Mutating an antibody Fv against an HPt domain-containing protein

The target is an HPt domain-containing protein from Bacteroidota: MIDRETFSMTYDNFDKEVVVEIIDIFIAEYADRMAAIKKAIDERNFDGLNKCSHSLKGVVANFYDDTTHHLARQLEMKGKEEVIDGAEEIFLDLKAAAGSLLEELKDLRVQYV

The starting Fv, with each chain numbered sequentially: VH: QVQLQQSGADLVRPGASVKLSCTASGFTIADYAMHWVKQRPEQGLEWIGRILLDKGDTKYAPKFQDKATLTADTSSNTAYLQLSSLTSEDTAVYYCGRNGNFDSWGQGTTLTVSS VL: DIVMTQSQKLMSTSVGDRVSITCKASQIVELLLAWYQQKPGQSPKPLIYLKSKRFTGVPDRFTGSGSGTDFTLTINNVQSDDLADYFCLQGLGLPLTFGAGTKLELK

Modelled complex:
Amino acid sequence: MIDRETFSMTYDNFDKEVVVEIIDIFIAEYADRMAAIKKAIDERNFDGLNKCSHSLKGVVANFYDDTTHHLARQLEMKGKEEVIDGAEEIFLDLKAAAGSLLEELKDLRVQYV
Amino acid sequence: QVQLQQSGADLVRPGASVKLSCTASGFTIADYAMHWVKQRPEQGLEWIGRILLDKGDTKYAPKFQDKATLTADTSSNTAYLQLSSLTSEDTAVYYCGRNGNFDSWGQGTTLTVSS
Amino acid sequence: DIVMTQSQKLMSTSVGDRVSITCKASQIVELLLAWYQQKPGQSPKPLIYLKSKRFTGVPDRFTGSGSGTDFTLTINNVQSDDLADYFCLQGLGLPLTFGAGTKLELK
């Protein structure tokens, strides 16, 4: 869930077109990001899991969604520590949280068009 | 074409106040965030604060909360930075800028506080 | 406050070289990172926003890259006109904060 007050404090400082561009980048990349993390888990690709989760964590920080950020960090640490146990359960939670983030961003996007 | 024209250099005594101006052309300041920064050779660039006129919202960096006051006048398309209780630490170049990514900068105003 | 660190204060180069100037944030910034060029006695000139996008009129030889906390401004085929100070800005958290700058000078 996005901290909407903090989101506005940051993005009301920018041209609306810039804000839409940032949101559209995430929307366009969402499916590929989720698939890459799932594939890394299924293949026990710890380096891939670490790198894909780290990248998602960074992008999500720009949207002030602590829940999605925390879940991405948990999978990042699974990859770094080379521990697959529990990773699929965390991924299911991440997919739900990131899906809600995606829908919140689509809703916020309307305010900047 | 977007331009920000700042007021000229100023020499003031300690304890006084000063009001620096930044006049926009090519856009309406009420539609944009207007920012101010302070530049000194040894301390680099320091963000002072910004004003959002359409929301009536002003934010300051903590170290400038009791030093700076940001205002604006939509009829003259001008943003203002007022600095109070001047000391030698306020000697600097002051810039105005547009938006959080500073896509336009004023030419700078040199303020000298002589002791 | 988000601290922006430019570890190199001064870099020496030659015309035609490729130079990389780095900026590190004390916490994740990811996208809201900009770069500016400043020559003595002049106001800063916008170069890069959103870590990698050039402002209008900026030559293609200026590129920005990075992720998370680590960002790089790369100048390819350095020209004598590129000798200046370069600094980064994060726009994610208030107060907005700048790197201390990297001076690029001719060998």

All structures and binding outcomes here are computed predictions, not measurements.

Q: What does light-chain L31I+Y49I do to the starting design, the first parent?

A: The modelled interaction gets much weaker, and the parent is kept. Light-chain Leu31 only grazes target Ile22 and Asn62, and light-chain Tyr49, in the framework, has no consistent target contact. The mutant cannot be placed on the target with confidence. Such sparse contacts do not explain the size of the loss.

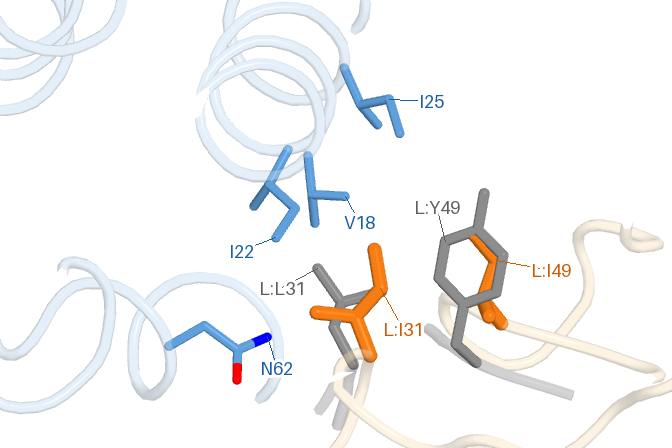
Light-chain L31I+Y49I near target Val18, Ile22, Ile25 and Asn62, with old side chains gray, new ones orange and target residues blue. In every panel, a dashed line is a polar contact in that particular model; the text follows the consensus of the predictions, so the two can differ.

Q: How does heavy-chain K55R + light-chain V29I fare?

A: Computed binding goes down, so neither mutation is kept. Heavy-chain Lys55 in CDR-H2 lies against target Asp12 and forms a salt bridge with it. Arginine preserves the charge pairing but loses the packing. Light-chain residue 29 only brushes target Asn62 as either valine or isoleucine, while heavy-chain Asn99 gains contact with target Phe14. The lost packing may matter, but neither mutation is tested alone.

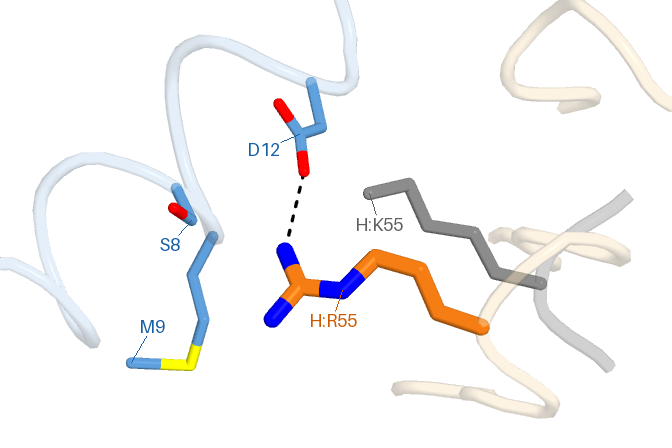
Heavy-chain K55R with target Ser8, Met9 and Asp12.

Q: What about light-chain K53R, in CDR-L2?

A: It is predicted to be neutral, and the parent stays. Both lysine and arginine rest against target Glu21 and form a salt bridge to it, which suggests that either long, positive side chain serves here. Heavy-chain Asn99 again picks up target Phe14.

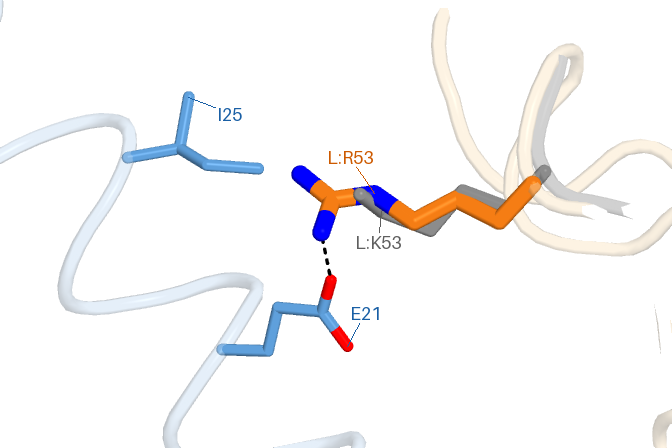
Light-chain K53R beside target Glu21 and Ile25.

Q: What happens with light-chain L32W, in CDR-L1?

A: By the model, this mutant is far less likely to bind, and it is dropped. Light-chain Leu32 sits against the aromatic rings of target Tyr11 and Phe14. With tryptophan, no reliable binding arrangement emerges. Its double ring is probably too bulky for the space that leucine fills.

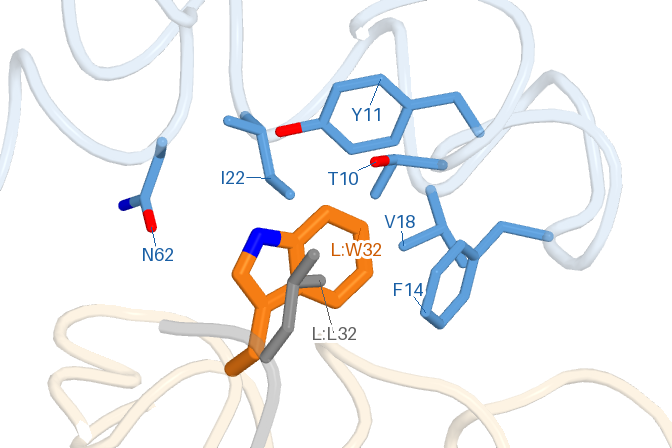
Light-chain L32W among target Thr10, Tyr11, Phe14, Val18, Ile22 and Asn62.

Q: And light-chain L32N, at the same position?

A: This is computed to be highly unfavorable, so leucine remains. Again the model settles on no trustworthy complex. Asparagine is close to leucine in size but polar, so the likely problem is the loss of a hydrophobic partner for target Tyr11 and Phe14.

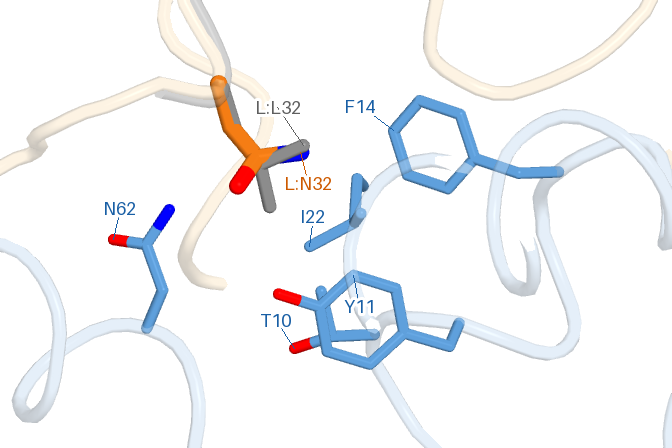
Light-chain L32N laid onto the parent's pose, near target Tyr11, Phe14 and Ile22.

Q: What is the effect of heavy-chain L52V+D103K?

A: The modelled interaction gets weaker, and the parent stands. In CDR-H2, heavy-chain Leu52 leans on target Asp12, whereas the shorter valine only skims target Asn13. Heavy-chain Lys55 also stops packing against Asp12.

In CDR-H3, D103K removes a negative charge close to target Asp15, but the lysine hardly reaches that residue or target Glu17. Heavy-chain Asn99 gains contact with target Asn13 and Phe14, and heavy-chain Asn101 hydrogen-bonds to Asp15. The looser fit around Asp12 may outweigh these gains.

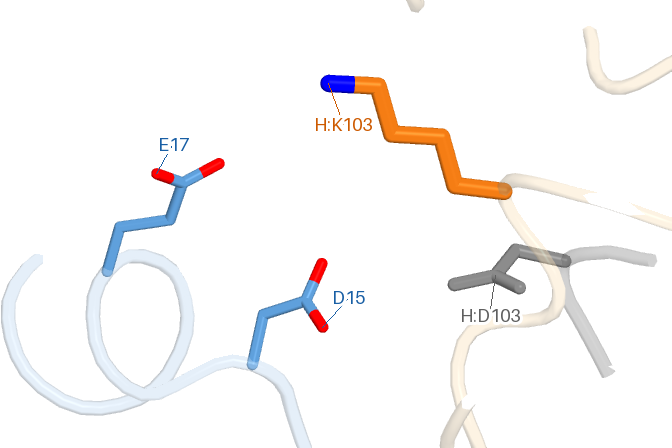
Heavy-chain D103K with target Asp15 and Glu17.

Q: What comes of heavy-chain N101T + light-chain L92I?

A: Computed binding goes up, and this mutant becomes the parent. In CDR-H3, heavy-chain Thr101 keeps asparagine's contact with target Phe14 and adds target Val18, plausibly because its methyl group suits these nonpolar neighbors. In CDR-L3, light-chain Ile92 retains the backbone hydrogen bonds to target Thr10 and Tyr64, while its packing moves from Tyr64 to target Asn62. The gain cannot be assigned to either mutation alone.

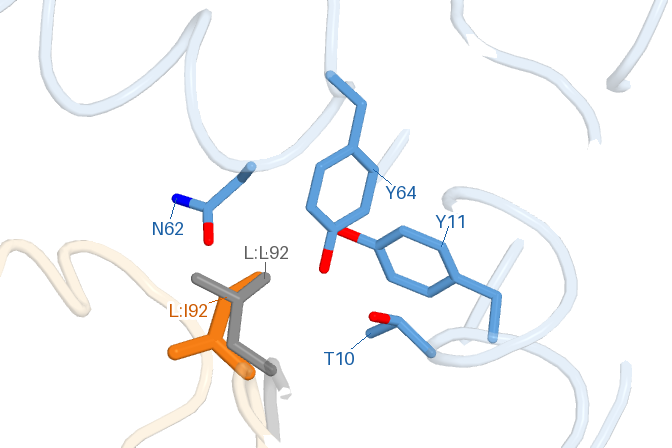
Light-chain L92I with target Thr10, Tyr11, Asn62 and Tyr64.

Q: How does the new parent respond to light-chain L32F?

A: The mutation is predicted to be deleterious and is left behind. Light-chain Leu32 now meets target Tyr11, Phe14 and Ile22, and phenylalanine keeps these while adding target Asn62. However, light-chain Leu31 loses contact with Ile22, and light-chain Ile92 trades its backbone hydrogen bond to target Thr10 for packing. The larger ring seems to fit at its neighbors' expense.

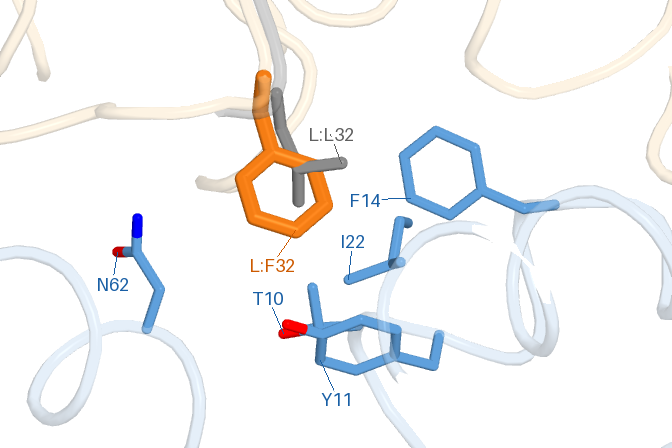
Light-chain L32F among target Thr10, Tyr11, Phe14, Ile22 and Asn62.

Q: What does heavy-chain Y32N do in CDR-H1?

A: Computed binding is essentially unchanged, and the parent is retained. Heavy-chain Tyr32 rests on target Asp15, which the smaller asparagine scarcely reaches. Heavy-chain Asn99 also loses its hydrogen bond to the backbone of Asp15. The aromatic ring appears dispensable in this setting.

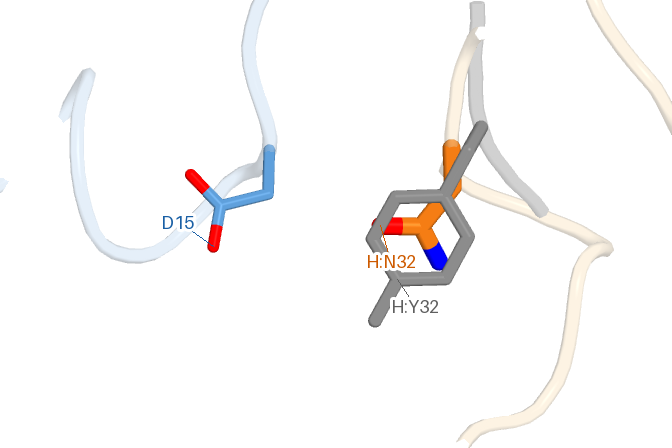
Heavy-chain Y32N beside target Asp15.

Q: What about heavy-chain N99K + light-chain K53H?

A: Computed binding falls sharply, and both mutations are discarded. In the parent, heavy-chain Asn99 of CDR-H3 contacts target Phe14 and Asp15, hydrogen-bonding to the latter's backbone and side chain. Light-chain Lys53 pairs with target Glu21. The mutant yields no dependable pose. Lysine may be too long for position 99, and histidine, mostly uncharged, is a poor salt-bridge partner, but their effects cannot be separated.

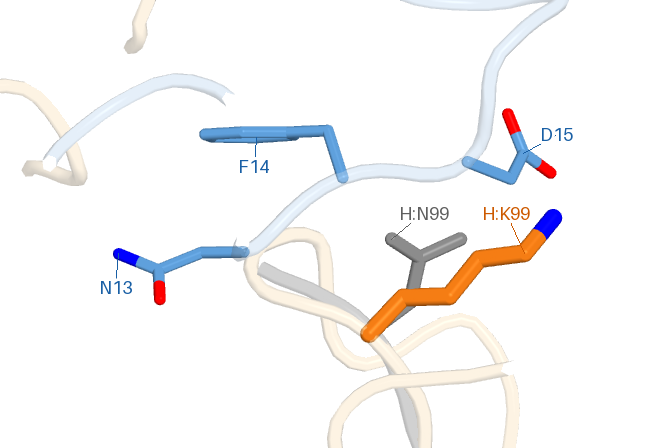
Heavy-chain N99K laid onto the parent's pose, with target Asn13, Phe14 and Asp15.

Q: How does heavy-chain N99S fare?

A: It is predicted to be beneficial and is carried forward in the new parent. Serine keeps the hydrogen bonds and packing with target Asp15 while giving up target Phe14. In the light chain, the backbone of Leu31 gains a hydrogen bond to target Asn62, although Ile28 loses target Gly58 and Leu32 loses target Ile22. A smaller polar side chain may satisfy Asp15 with less crowding.

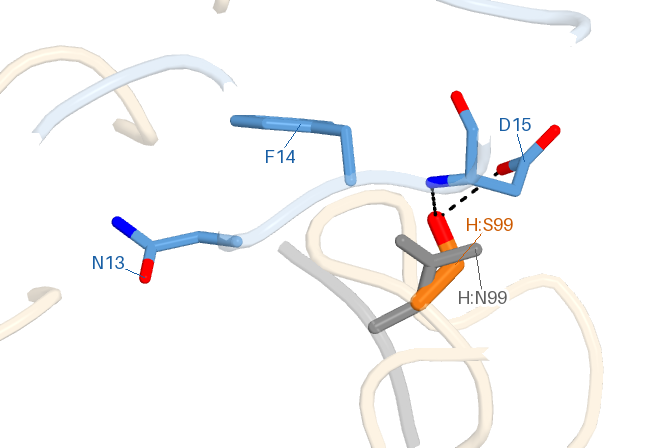
Heavy-chain N99S with target Asn13, Phe14 and Asp15.

Q: What follows from heavy-chain H35Y, in CDR-H1?

A: The modelled interaction becomes far weaker, so histidine stays. Heavy-chain His35 lies against target Asn13 and hydrogen-bonds to its backbone, whereas tyrosine makes only glancing contact. Light-chain Ile28 regains target Gly58, but backbone hydrogen bonds disappear from light-chain Leu31 to target Asn62 and from light-chain Ile92 to target Thr10. The longer tyrosine probably cannot reproduce histidine's bonding geometry.

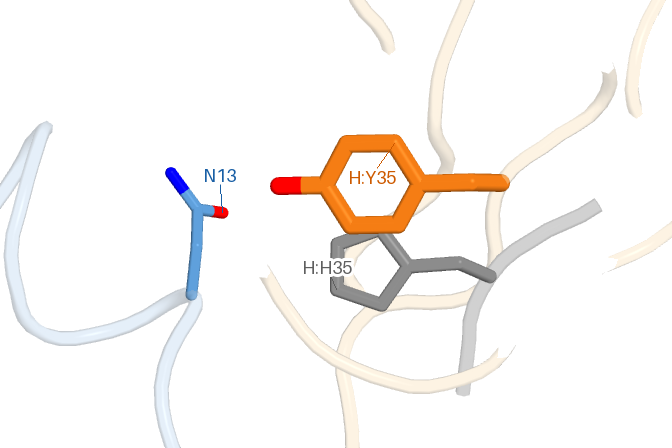
Heavy-chain H35Y beside target Asn13.

Q: What happens with heavy-chain Y32H + light-chain I92M?

A: This mutant is more likely to bind, by the model, and takes over as parent. Heavy-chain His32 keeps tyrosine's contact with target Asp15 and adds a hydrogen bond to it. Flexible light-chain Met92 keeps isoleucine's links to target Thr10 and Asn62, and adds both packing and a backbone hydrogen bond with target Tyr64.

Light-chain Ile28 and Leu31 gain target Gly58 and Ile25, respectively. Meanwhile, heavy-chain Ser99 loses its bond to the Asp15 side chain, and light-chain Leu32 loses target Phe14. Either mutation, or both, could supply the benefit.

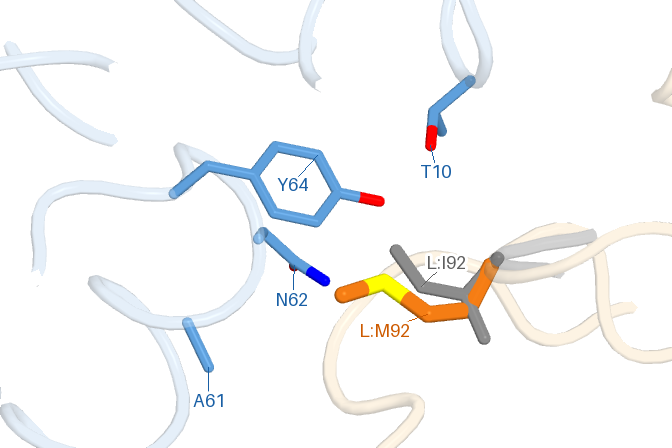
Light-chain I92M with target Thr10, Ala61, Asn62 and Tyr64.

Q: What is the effect of heavy-chain K55R+G100F?

A: The pair is computed to be strongly unfavorable and is not adopted. Heavy-chain Gly100 in CDR-H3 makes a backbone-to-backbone hydrogen bond with target Asn13. Phenylalanine instead presses against target Asn13 and Phe14, with its backbone bonding to target Asp15. Heavy-chain Arg55 still touches target Asp12, but replaces the salt bridge with hydrogen bonds to the backbones of Asp12 and Phe14.

The antibody shifts on the target. Despite some new contacts, heavy-chain His32 loses Asp15 and heavy-chain Ala33 loses Asn13. A large ring in place of glycine could force this shift, though G100F is not tested alone.

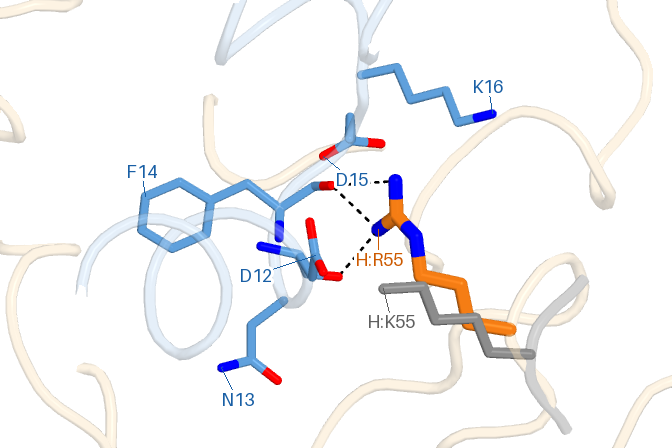
Heavy-chain K55R with the parent laid onto the mutant's pose, near target Asp12, Asn13, Phe14, Asp15 and Lys16.

Q: What does light-chain L94V do in CDR-L3?

A: It is predicted to be neutral, and the parent is unchanged. Leucine and valine both merely brush target Asn13, so shortening this side chain probably costs little. Light-chain Leu31 loses contact with target Ile25 without an evident penalty.

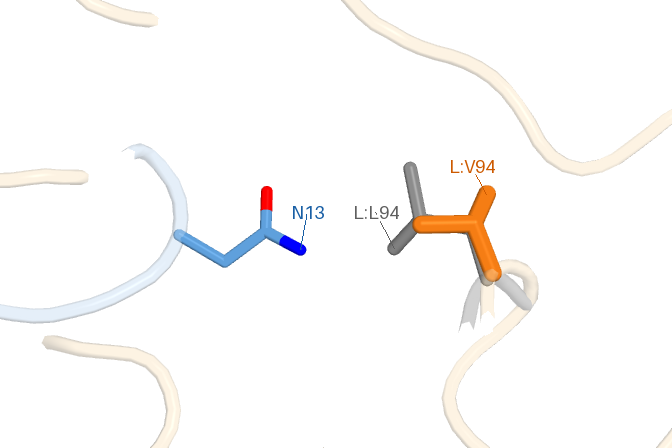
Light-chain L94V near target Asn13.

Q: What comes of heavy-chain S99N + light-chain V29F?

A: Computed binding goes down, and the parent is kept. Heavy-chain Asn99 retains serine's hydrogen bond to the backbone of target Asp15, adding packing and a side-chain bond. In CDR-L1, however, light-chain Val29 bonds through its backbone to target Asn62, and phenylalanine makes no lasting contact. Light-chain Ile28 loses target Gly58 and Ala61, and light-chain Glu30 loses Asn62.

Other contacts form, but heavy-chain Asp57 also approaches the like-charged target Asp12. Both mutations may contribute, since CDR-L1 loosens and the model earlier preferred serine at heavy-chain position 99.

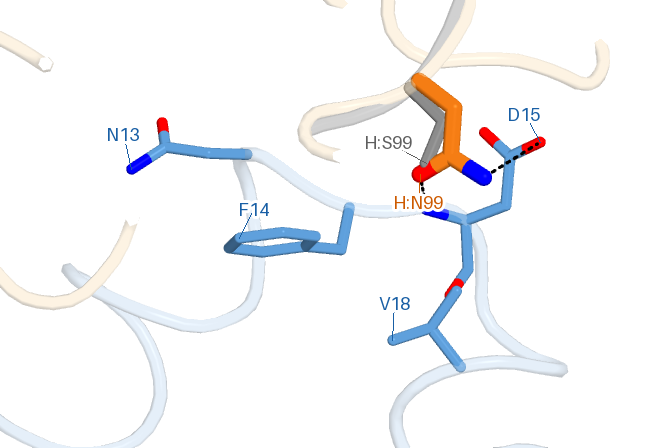
Heavy-chain S99N with target Asn13, Phe14, Asp15 and Val18.

The best design overall carries heavy-chain Y32H+N99S+N101T and light-chain L92M. Its modelled interaction is much stronger than that of the starting Fv, and its interface is predicted with confidence.

Its sequence is: VH: QVQLQQSGADLVRPGASVKLSCTASGFTIADHAMHWVKQRPEQGLEWIGRILLDKGDTKYAPKFQDKATLTADTSSNTAYLQLSSLTSEDTAVYYCGRSGTFDSWGQGTTLTVSS VL: DIVMTQSQKLMSTSVGDRVSITCKASQIVELLLAWYQQKPGQSPKPLIYLKSKRFTGVPDRFTGSGSGTDFTLTINNVQSDDLADYFCLQGMGLPLTFGAGTKLELK

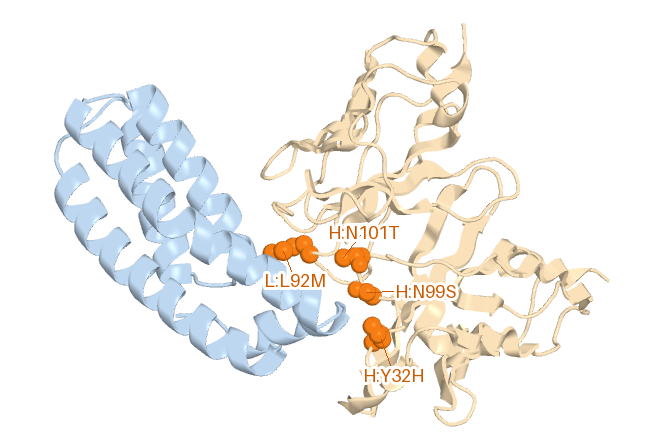
The whole final complex, with the target pale blue, the antibody pale orange and side chains that differ from the start as orange spheres.

The predictions favor a heavy chain that fits closely along target residues 12 to 15. Heavy-chain Leu52 and Lys55 offer packing and positive charge to target Asp12. Heavy-chain His35, Arg50 and the backbone of Gly100 hydrogen-bond with target Asn13. Target Asp15 is met by heavy-chain His32 and the small, polar Ser99, while heavy-chain Thr101 covers target Phe14 and Val18. Of the retained mutations, only N99S shows its predicted benefit alone.

In the light chain, the predictions favor a medium-sized hydrophobic Leu32 against target Tyr11, Leu50 against target Glu21 and Ile22, and lysine or arginine at position 53 to pair with Glu21. Light-chain residues 28 to 31 stay close to the target stretch from Gly58 to Asn62, and light-chain Met92 spans target Asn62 and Tyr64.

The model disfavors aromatic rings or asparagine at light-chain position 32, and tyrosine at heavy-chain position 35. With less certainty, because the evidence comes from paired mutations, it also argues against large side chains at heavy-chain 99 and 100 or light-chain 29, against disturbing the packing around target Asp12, and against light-chain L31I+Y49I. An added contact seems to help little when it displaces those around it.